# Varying an antibody Fv against a bacterial mRNA interferase

The antibody covers one face of a helix near the C-terminus of a bacterial mRNA interferase, along with neighboring loops. This surface mixes nonpolar patches with polar and charged side chains. All binding effects described here are estimated from modeled structures, and none has been tested experimentally.

Target sequence: MNIKRGEVWLAALDPTIGSEIQKTRPVIVVSNDINNANNSVVSVIPITSNVTRILSFEVFIPAGVASLTKDSKAKTDQIRTLDKSRLVKRYGALPAVYTQQLNTALKLHLALP

Starting design: VH: QVQLQESGPGLVKPSETLSLTCTVSGFSISDDYWHWVRQAPGKGLEWLGVIQSPRYTHYNTPFTSRLTISVDTSKNQFSLKLSSVTAADTAVYYCARGRLPLPDHWGQGTLVTVSS VL: EIVLTQSPDFQSVTPKEKVTITCRASQSIEPLLHWYQQKPDQSPKLLIKHGKRLESGIPSRFSGSGSGTDFTLTINSLEAEDAATYYCQQGYSLSETFGQGTKLEIK

Predicted complex (target, then binder):
């Protein structure tokens, strides 16, 4: 399975608890490509179509980008480790402008320089 | 409502450094992305670069060796410095706010002439 | 580098006519194409974002369309105040690019 950073995949997120994003949803792979090539797990950020409010550590992604059918946002506060077997279908790759916005949002959320 | 105002010298000598400041009101400079764009007389728009507070900058390739964009959060301002200027750098300089793909609020622009 | 090529460079137009301006990208950038209006001695003004989404406060006579590499700005019933230069802009790459511009003048 060839999984690269910045790719959007449909992923099975259940089981979950509480306020964790659940169900089968698009996710963005944010783990580095050395990990992605050599390990059984990846780190991902879930995508939701609920765009009513967009926080400073979330990234808006308009419909049409990476084959998403709806206006969406990436929720860095829901960053999660998944086994690669949870990745069902590749939707595409984010343009560099969105991976850069995501890098900035991750730094903000995780309190990194 | 967001307002942006460019300020700085209108005349700069060749080989010196062009320095401009954009003062932002109605919005915190530590949020969103802040762009510089220029337009030579009678020419089209040329994107120079962007800063999101001190964590991220990206400069257009021809300018990477000469351009510095910085922010002063205490004054709610961001600045442009372009070193080693020539007559080719004569332009109207705009500051703008927006997300990376989309400068959506623009300053009024300031003409900078590079001449002896 | 993503090159945006506008057509035409210049057009002399009559009020109330329908006007179309095209922008072709050197690679697929859908939907990350935006349109700006710039009147003489003014800063650019955003008209349309993400290919076809009309910005708040912009008259409904303006519309955008297109897909992949080919995009169109349409002014359905031109008014005298629409005399301006129009630019397309791509937000797909980290280094943003503008088209060369299309100048509209009233006959």

Numbering is sequential along each chain, and binder residues carry a VH or VL label. The target helix includes A96 through L108, while F60 lies in a strand and P62, G64, V65, D71 and P95 lie in loops. Each trial alters the current lead, initially the starting design.

## 1. VL R53N and VL G91N

Predicted affinity falls with VL R53N and VL G91N, so neither is kept. In the current lead, VL R53 in CDR-L2 forms a salt bridge with target D71, and VL G91 in CDR-L3 grazes target V97. The variant has no reliable modeled placement; lost charge or added bulk could be responsible.

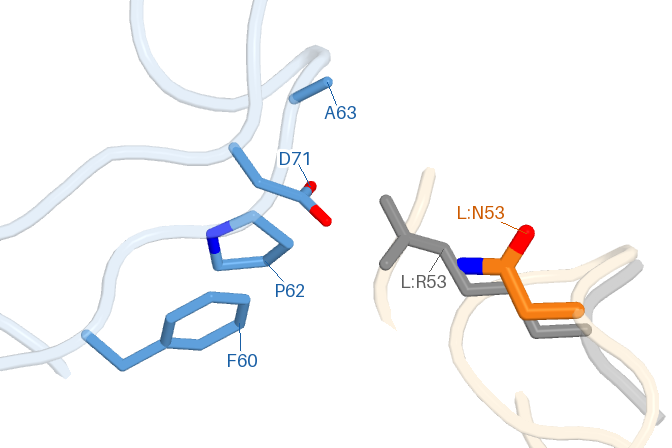
VL R53N is shown with the old side chain gray, the new one orange, and target F60, P62, A63 and D71 blue. Throughout, dashed lines are the polar contacts of just the one model drawn; some don't hold up in repeat predictions, and the text doesn't count them.

## 2. VL P31S and VL L94I

The calculation strongly disfavors VL P31S with VL L94I, and the current lead stands. VL P31 in CDR-L1 rests on target G64 and V65, while VL L94 in CDR-L3 meets target A96 and Q100. Serine may loosen a loop that proline stiffens, but the new pose is uncertain and the two effects cannot be separated.

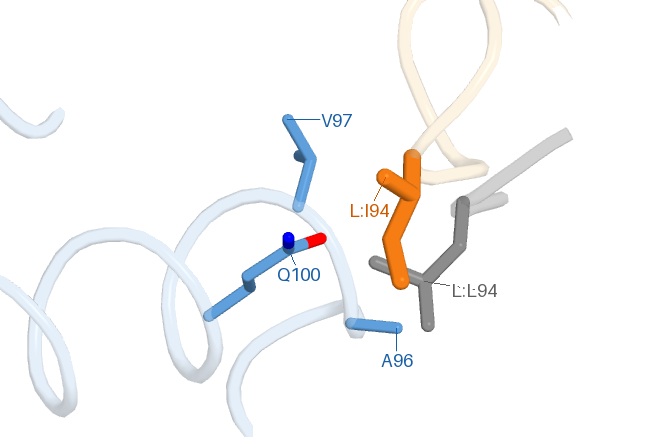
VL L94I appears beside target A96, V97 and Q100.

## 3. VH Y56T

VH Y56T is expected to reduce affinity greatly and is dropped. This CDR-H2 tyrosine lies against target Q100. Threonine probably lacks the reach and broad face to replace the ring, although the variant cannot be positioned with confidence.

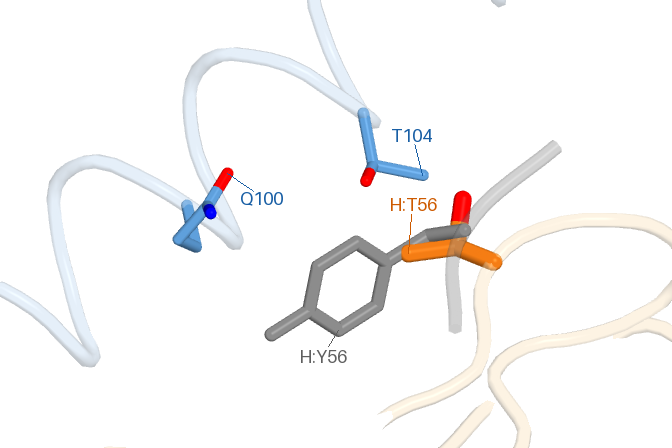
VH Y56T is drawn with target Q100 and T104.

## 4. VH H58Q and VH L102Y

Together, VH H58Q and VH L102Y are inferior by the score and are set aside. Neither original residue, in CDR-H2 and CDR-H3 respectively, touches the target consistently, and the new pose is unreliable. The contacts do not explain this result.

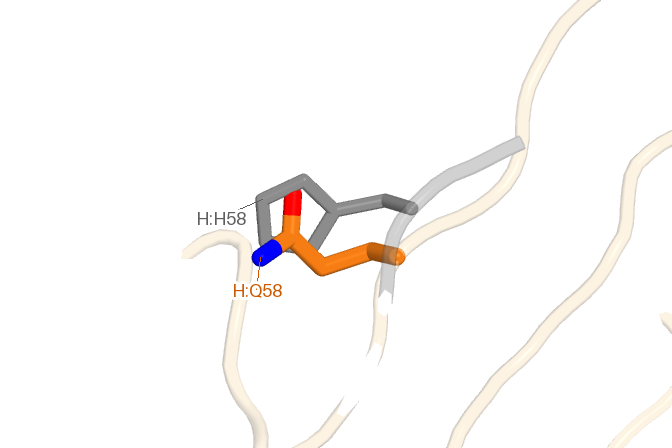
VH H58Q is shown with no target residue close enough to draw.

## 5. VH R55Y and VL R53H

With VH R55Y and VL R53H, predicted affinity falls sharply, and both arginines stay. VH R55 in CDR-H2 only brushes target K107, whereas VL R53 pairs with target D71. A shorter, mostly neutral histidine may suit that acid poorly, but without a dependable pose the tyrosine remains a suspect too.

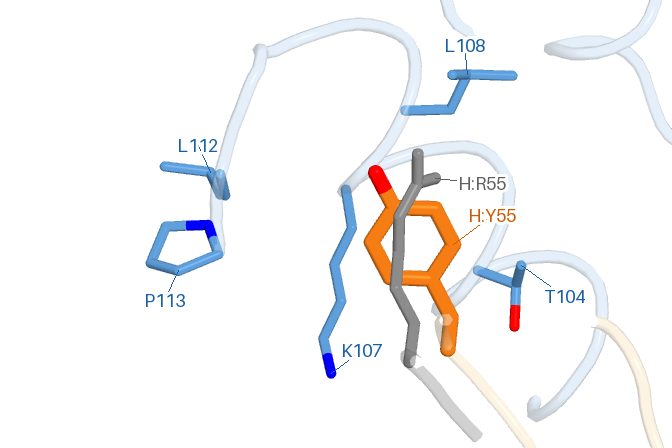
VH R55Y appears with target T104, K107, L108, L112 and P113.

## 6. VL L32F and VL R53Y

VL L32F with VL R53Y is far inferior by the score and is discarded. VL L32 in CDR-L1 sits against target P95 and Y98, where a ring might be crowded. Tyrosine at VL 53 cannot form the salt bridge to target D71. Either could matter, as the modeled binding mode is unsettled.

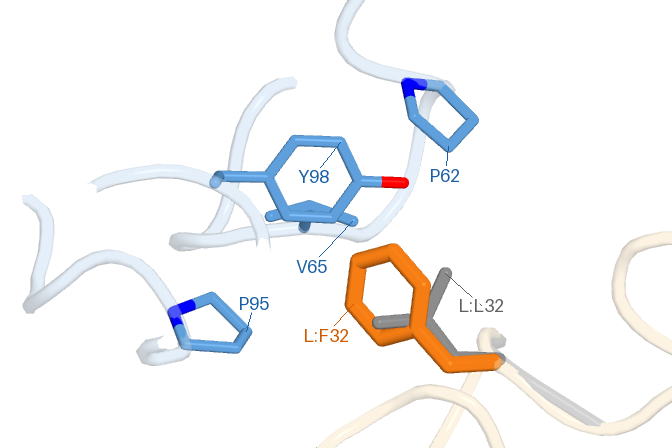
VL L32F is overlaid on the earlier pose near target P62, V65, P95 and Y98.

## 7. VL S93M and VL L94Y

VL S93M and VL L94Y are expected to reduce affinity substantially, leaving the current lead in place. In CDR-L3, VL S93 has no stable target contact, while VL L94 leans on target A96 and Q100. Larger side chains may fit poorly beside the helix, though no trustworthy pose confirms this.

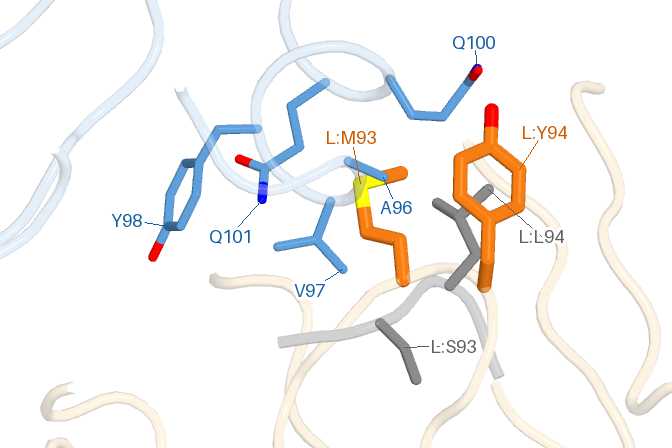
VL S93M and VL L94Y are overlaid on the earlier pose near target A96, V97 and Q100.

## 8. VH P101E

Predicted affinity rises sharply with VH P101E, and this variant becomes the current lead. The CDR-H3 proline scarcely reaches target Q101. Glutamate lies against target V97 and Y98 and hydrogen-bonds to Y98 and Q101. It likely suits the site because its methylene groups cover nonpolar surface while its carboxylate accepts bonds from the hydroxyl and amide.

Elsewhere, VH R55 gains packing against target T104 and L108, and VH R99 gains a hydrogen bond to the backbone of target F60.

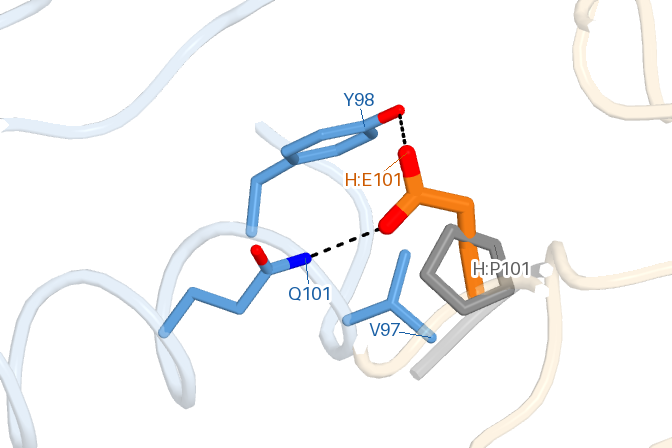
VH P101E is shown with target V97, Y98 and Q101.

## 9. VH R99Y and VL P31M

VH R99Y plus VL P31M is heavily disfavored by the calculation and is not retained. VH R99 in CDR-H3 rests on target F60 and hydrogen-bonds to its backbone and to target Q101. Tyrosine may not reproduce those bonds, and methionine may disturb the fit of CDR-L1 on target G64 and V65. The new contacts are uncertain.

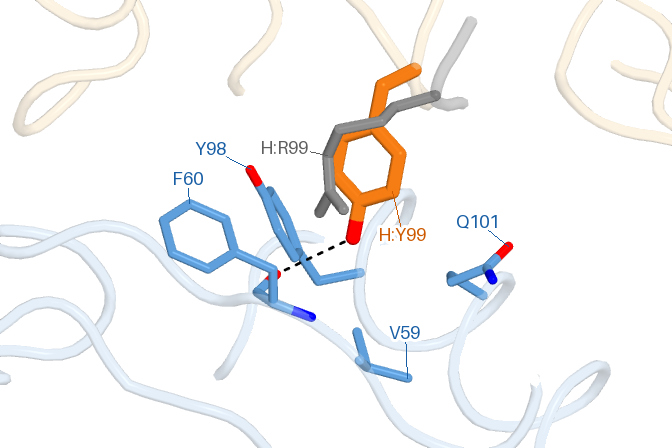
VH R99Y appears near target V59, F60, Y98 and Q101.

## 10. VH Y56T

VH Y56T, now made alongside VH E101, again lowers predicted affinity, so tyrosine stays. Threonine only skims target Q100, where the ring packs. VH H58 picks up contact with that glutamine, but VH Y33 loses its hydrogen bond to target T104, and VH R55 loses packing on target T104 and K107. The ring thus appears to support neighboring contacts too.

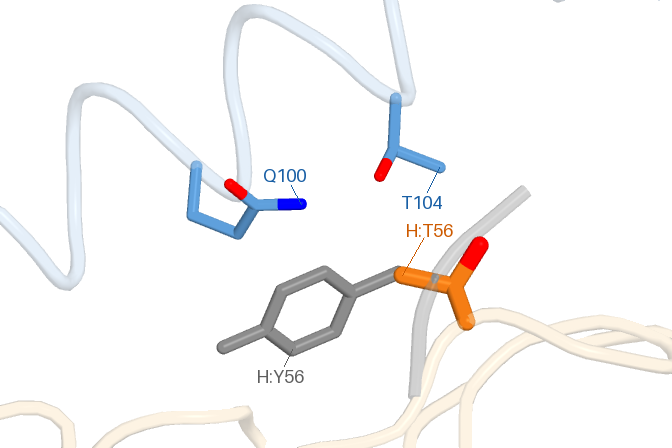
VH Y56T is shown beside target Q100 and T104.

## 11. VH L100N and VL H50W

The calculation disfavors VH L100N with VL H50W, and neither carries forward. VH L100 in CDR-H3 covers target V97, Q100 and Q101, whereas asparagine meets target F60 instead. In CDR-L2, tryptophan keeps the histidine's contacts with target F60 and P62. Losing nonpolar cover on the helix is a plausible cost, as are the hydrogen bonds lost from VH Y33 to target T104 and from VH R99 to target F60.

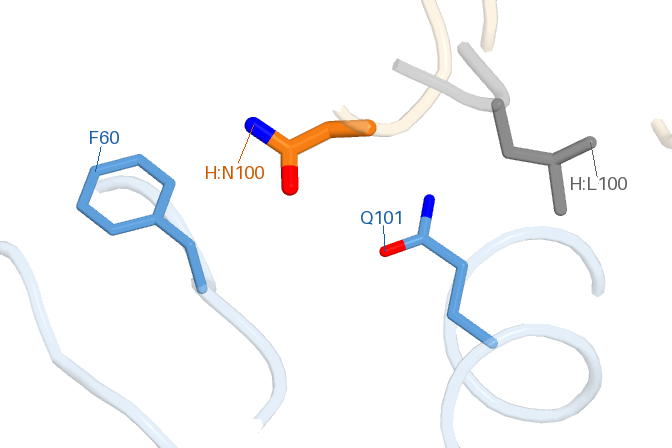
VH L100N appears with target F60 and Q101, with the old binder laid onto the new pose.

## 12. VH Y56S and VH R99Q

VH Y56S and VH R99Q bring a steep fall in predicted affinity and are dropped. Serine removes the ring against target Q100, consistent with the threonine trials. Glutamine may also be too short for arginine's bonds to target F60 and Q101, but the model offers no firm placement.

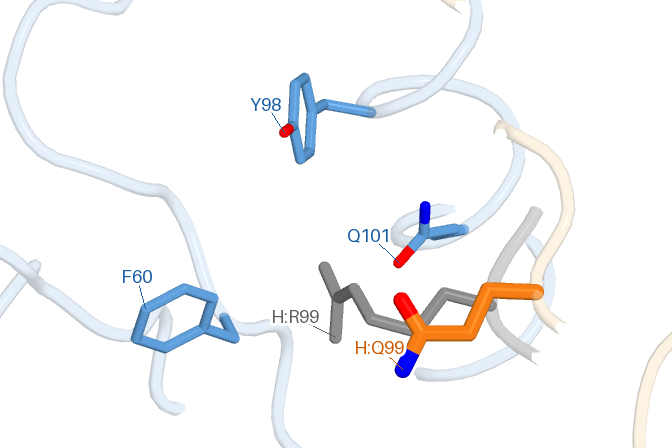
VH R99Q is drawn with target F60, Y98 and Q101.

## 13. VL L32T and VL R53Q

Predicted affinity is essentially unchanged by VL L32T and VL R53Q, and the current lead stays. Threonine trades packing on target P95 and Y98 for glancing contact with V65 and Y98. Glutamine replaces the salt bridge to target D71 with a hydrogen bond, suggesting that a neutral partner can serve. Hydrogen bonds from VH R99 to target Q101 and from VH E101 to target Y98 also disappear, so the contacts do not fully explain the tie.

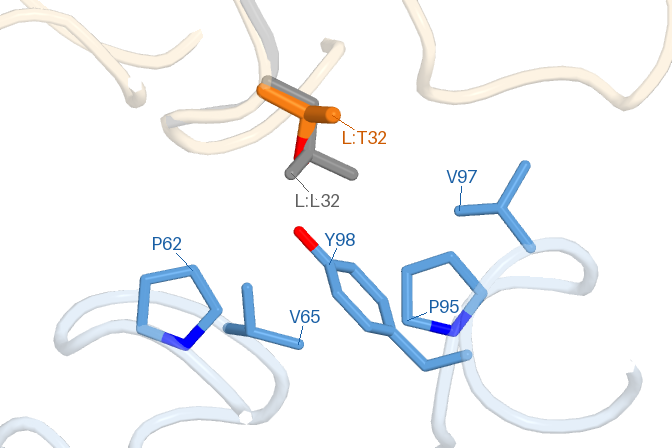
VL L32T appears among target P62, V65, P95, V97 and Y98.

## 14. VH L100V and VH E101G

VH L100V with VH E101G is markedly inferior by the score and is rejected. Valine retains target V97 and Q101 but misses Q100. Glycine gives up the hydrogen bonds to target Y98 and Q101 and hardly meets V97. Packing by VH Y33, VH Q52 and VH R55 also thins, suggesting that the smaller CDR-H3 side chains seat the binder less well along the helix.

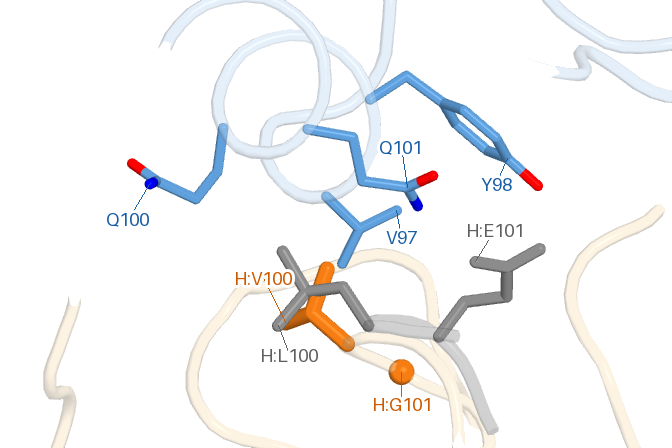
VH L100V and VH E101G are shown with target V97, Y98, Q100 and Q101.

## 15. VH Q52S and VL L32W

VH Q52S and VL L32W are expected to reduce affinity severely, so neither is adopted. Serine may fall short of target T104, which VH Q52 in CDR-H2 contacts. Tryptophan may overfill the leucine's place by target P95 and Y98. With the pose unresolved, both explanations are tentative.

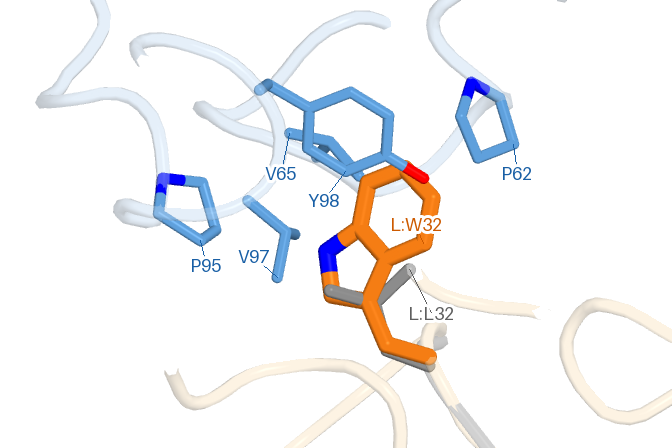
VL L32W is overlaid on the earlier pose near target V65, P95 and Y98.

## 16. VH Q52F and VL L94I

The calculation favors VH Q52F with VL L94I, and both enter the current lead. Phenylalanine keeps the contact with target T104, whose methyl group may suit a nonpolar ring. VL L94 now touches target A96 and V97, while isoleucine touches A96 and Q100. Neither change can be credited alone.

In CDR-H1, VH D31 gains packing on target L108 and VH Y33 on target T104. VH R55 leaves T104 and bonds to the backbone of target L112, while VH R99 loses its hydrogen bonds to target F60 and Q101.

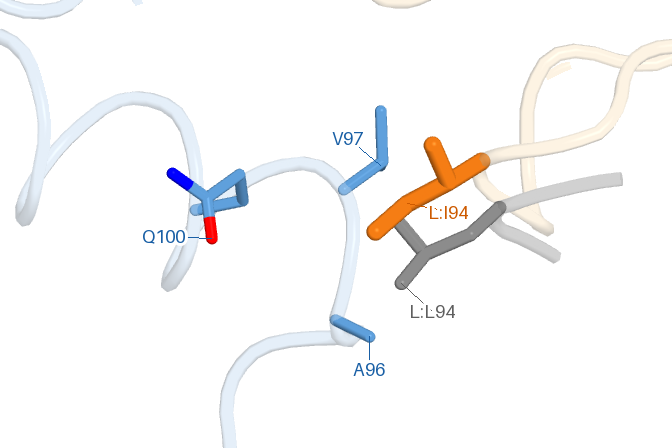
VL L94I is drawn with target A96, V97 and Q100.

## 17. VH R55L and VL E96P

VH R55L and VL E96P are expected to enhance affinity, and both are kept. Arginine contacts target K107, L108 and P113, with hydrogen bonds to K107 and L112. Leucine instead lies along target T104, K107 and L108, and VH F52 also reaches L108. This nonpolar cluster may outweigh lost interactions, including the hydrogen bond from VH Y33 to target T104. Neither residue at VL 96 in CDR-L3 steadily touches the target, though proline could contribute indirectly.

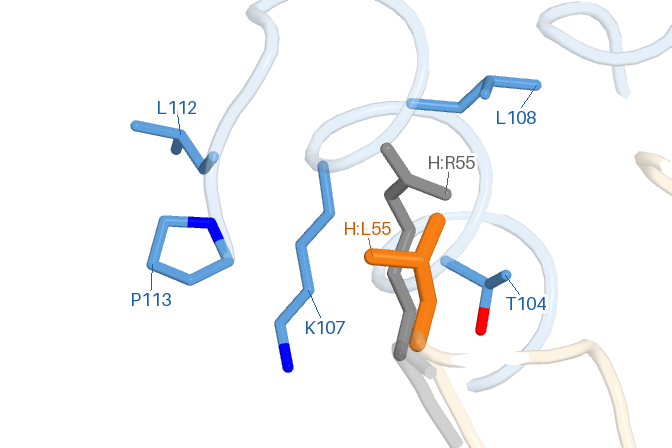
VH R55L appears with target T104, K107, L108, L112 and P113.

## What this target wants from a binder

The best design overall carries VH Q52F, VH R55L, VH P101E, VL L94I and VL E96P. Its interface is confidently modeled, and its predicted affinity is far above that of the start.

Final design: VH: QVQLQESGPGLVKPSETLSLTCTVSGFSISDDYWHWVRQAPGKGLEWLGVIFSPLYTHYNTPFTSRLTISVDTSKNQFSLKLSSVTAADTAVYYCARGRLELPDHWGQGTLVTVSS VL: EIVLTQSPDFQSVTPKEKVTITCRASQSIEPLLHWYQQKPDQSPKLLIKHGKRLESGIPSRFSGSGSGTDFTLTINSLEAEDAATYYCQQGYSISPTFGQGTKLEIK

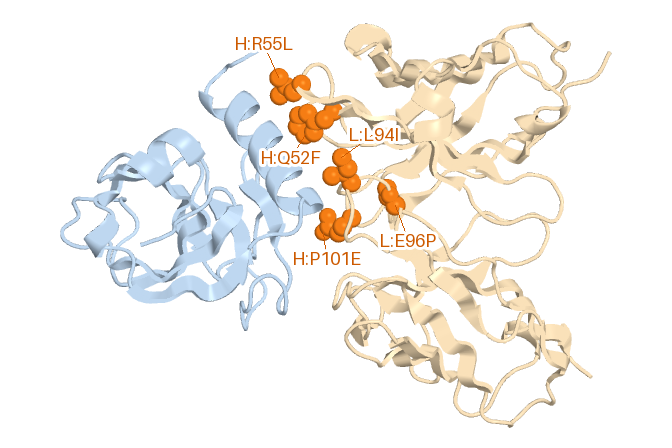
The final complex shows the target in pale blue and the binder in pale orange, with side chains that differ from the start as orange spheres.

The predictions favor nonpolar cover along the helix, combined with well-placed hydrogen bonds. The clearest evidence, from single changes, supports glutamate at VH 101 facing target Y98 and Q101, and tyrosine at VH 56 against target Q100. Paired changes suggest hydrophobic residues at VH 52 and VH 55, specifically phenylalanine and leucine over target T104 and L108. They also support keeping leucine at VH 100 on the helix and arginine at VH 99 beside target F60.

The VL evidence comes entirely from pairs. It favors proline at VL 31 against target G64 and V65, a modest side chain at VL 32, an aliphatic one at VL 94 by target A96, and a long hydrogen-bond donor at VL 53 facing target D71.

The calculations argue against shrinking VH 56 or the VH 100 and 101 pair, and against aromatic rings at VL 32 or VL 53. A disfavored pair need not rule out both of its changes, however: VL L94I appears in a strongly disfavored variant and also in the best design.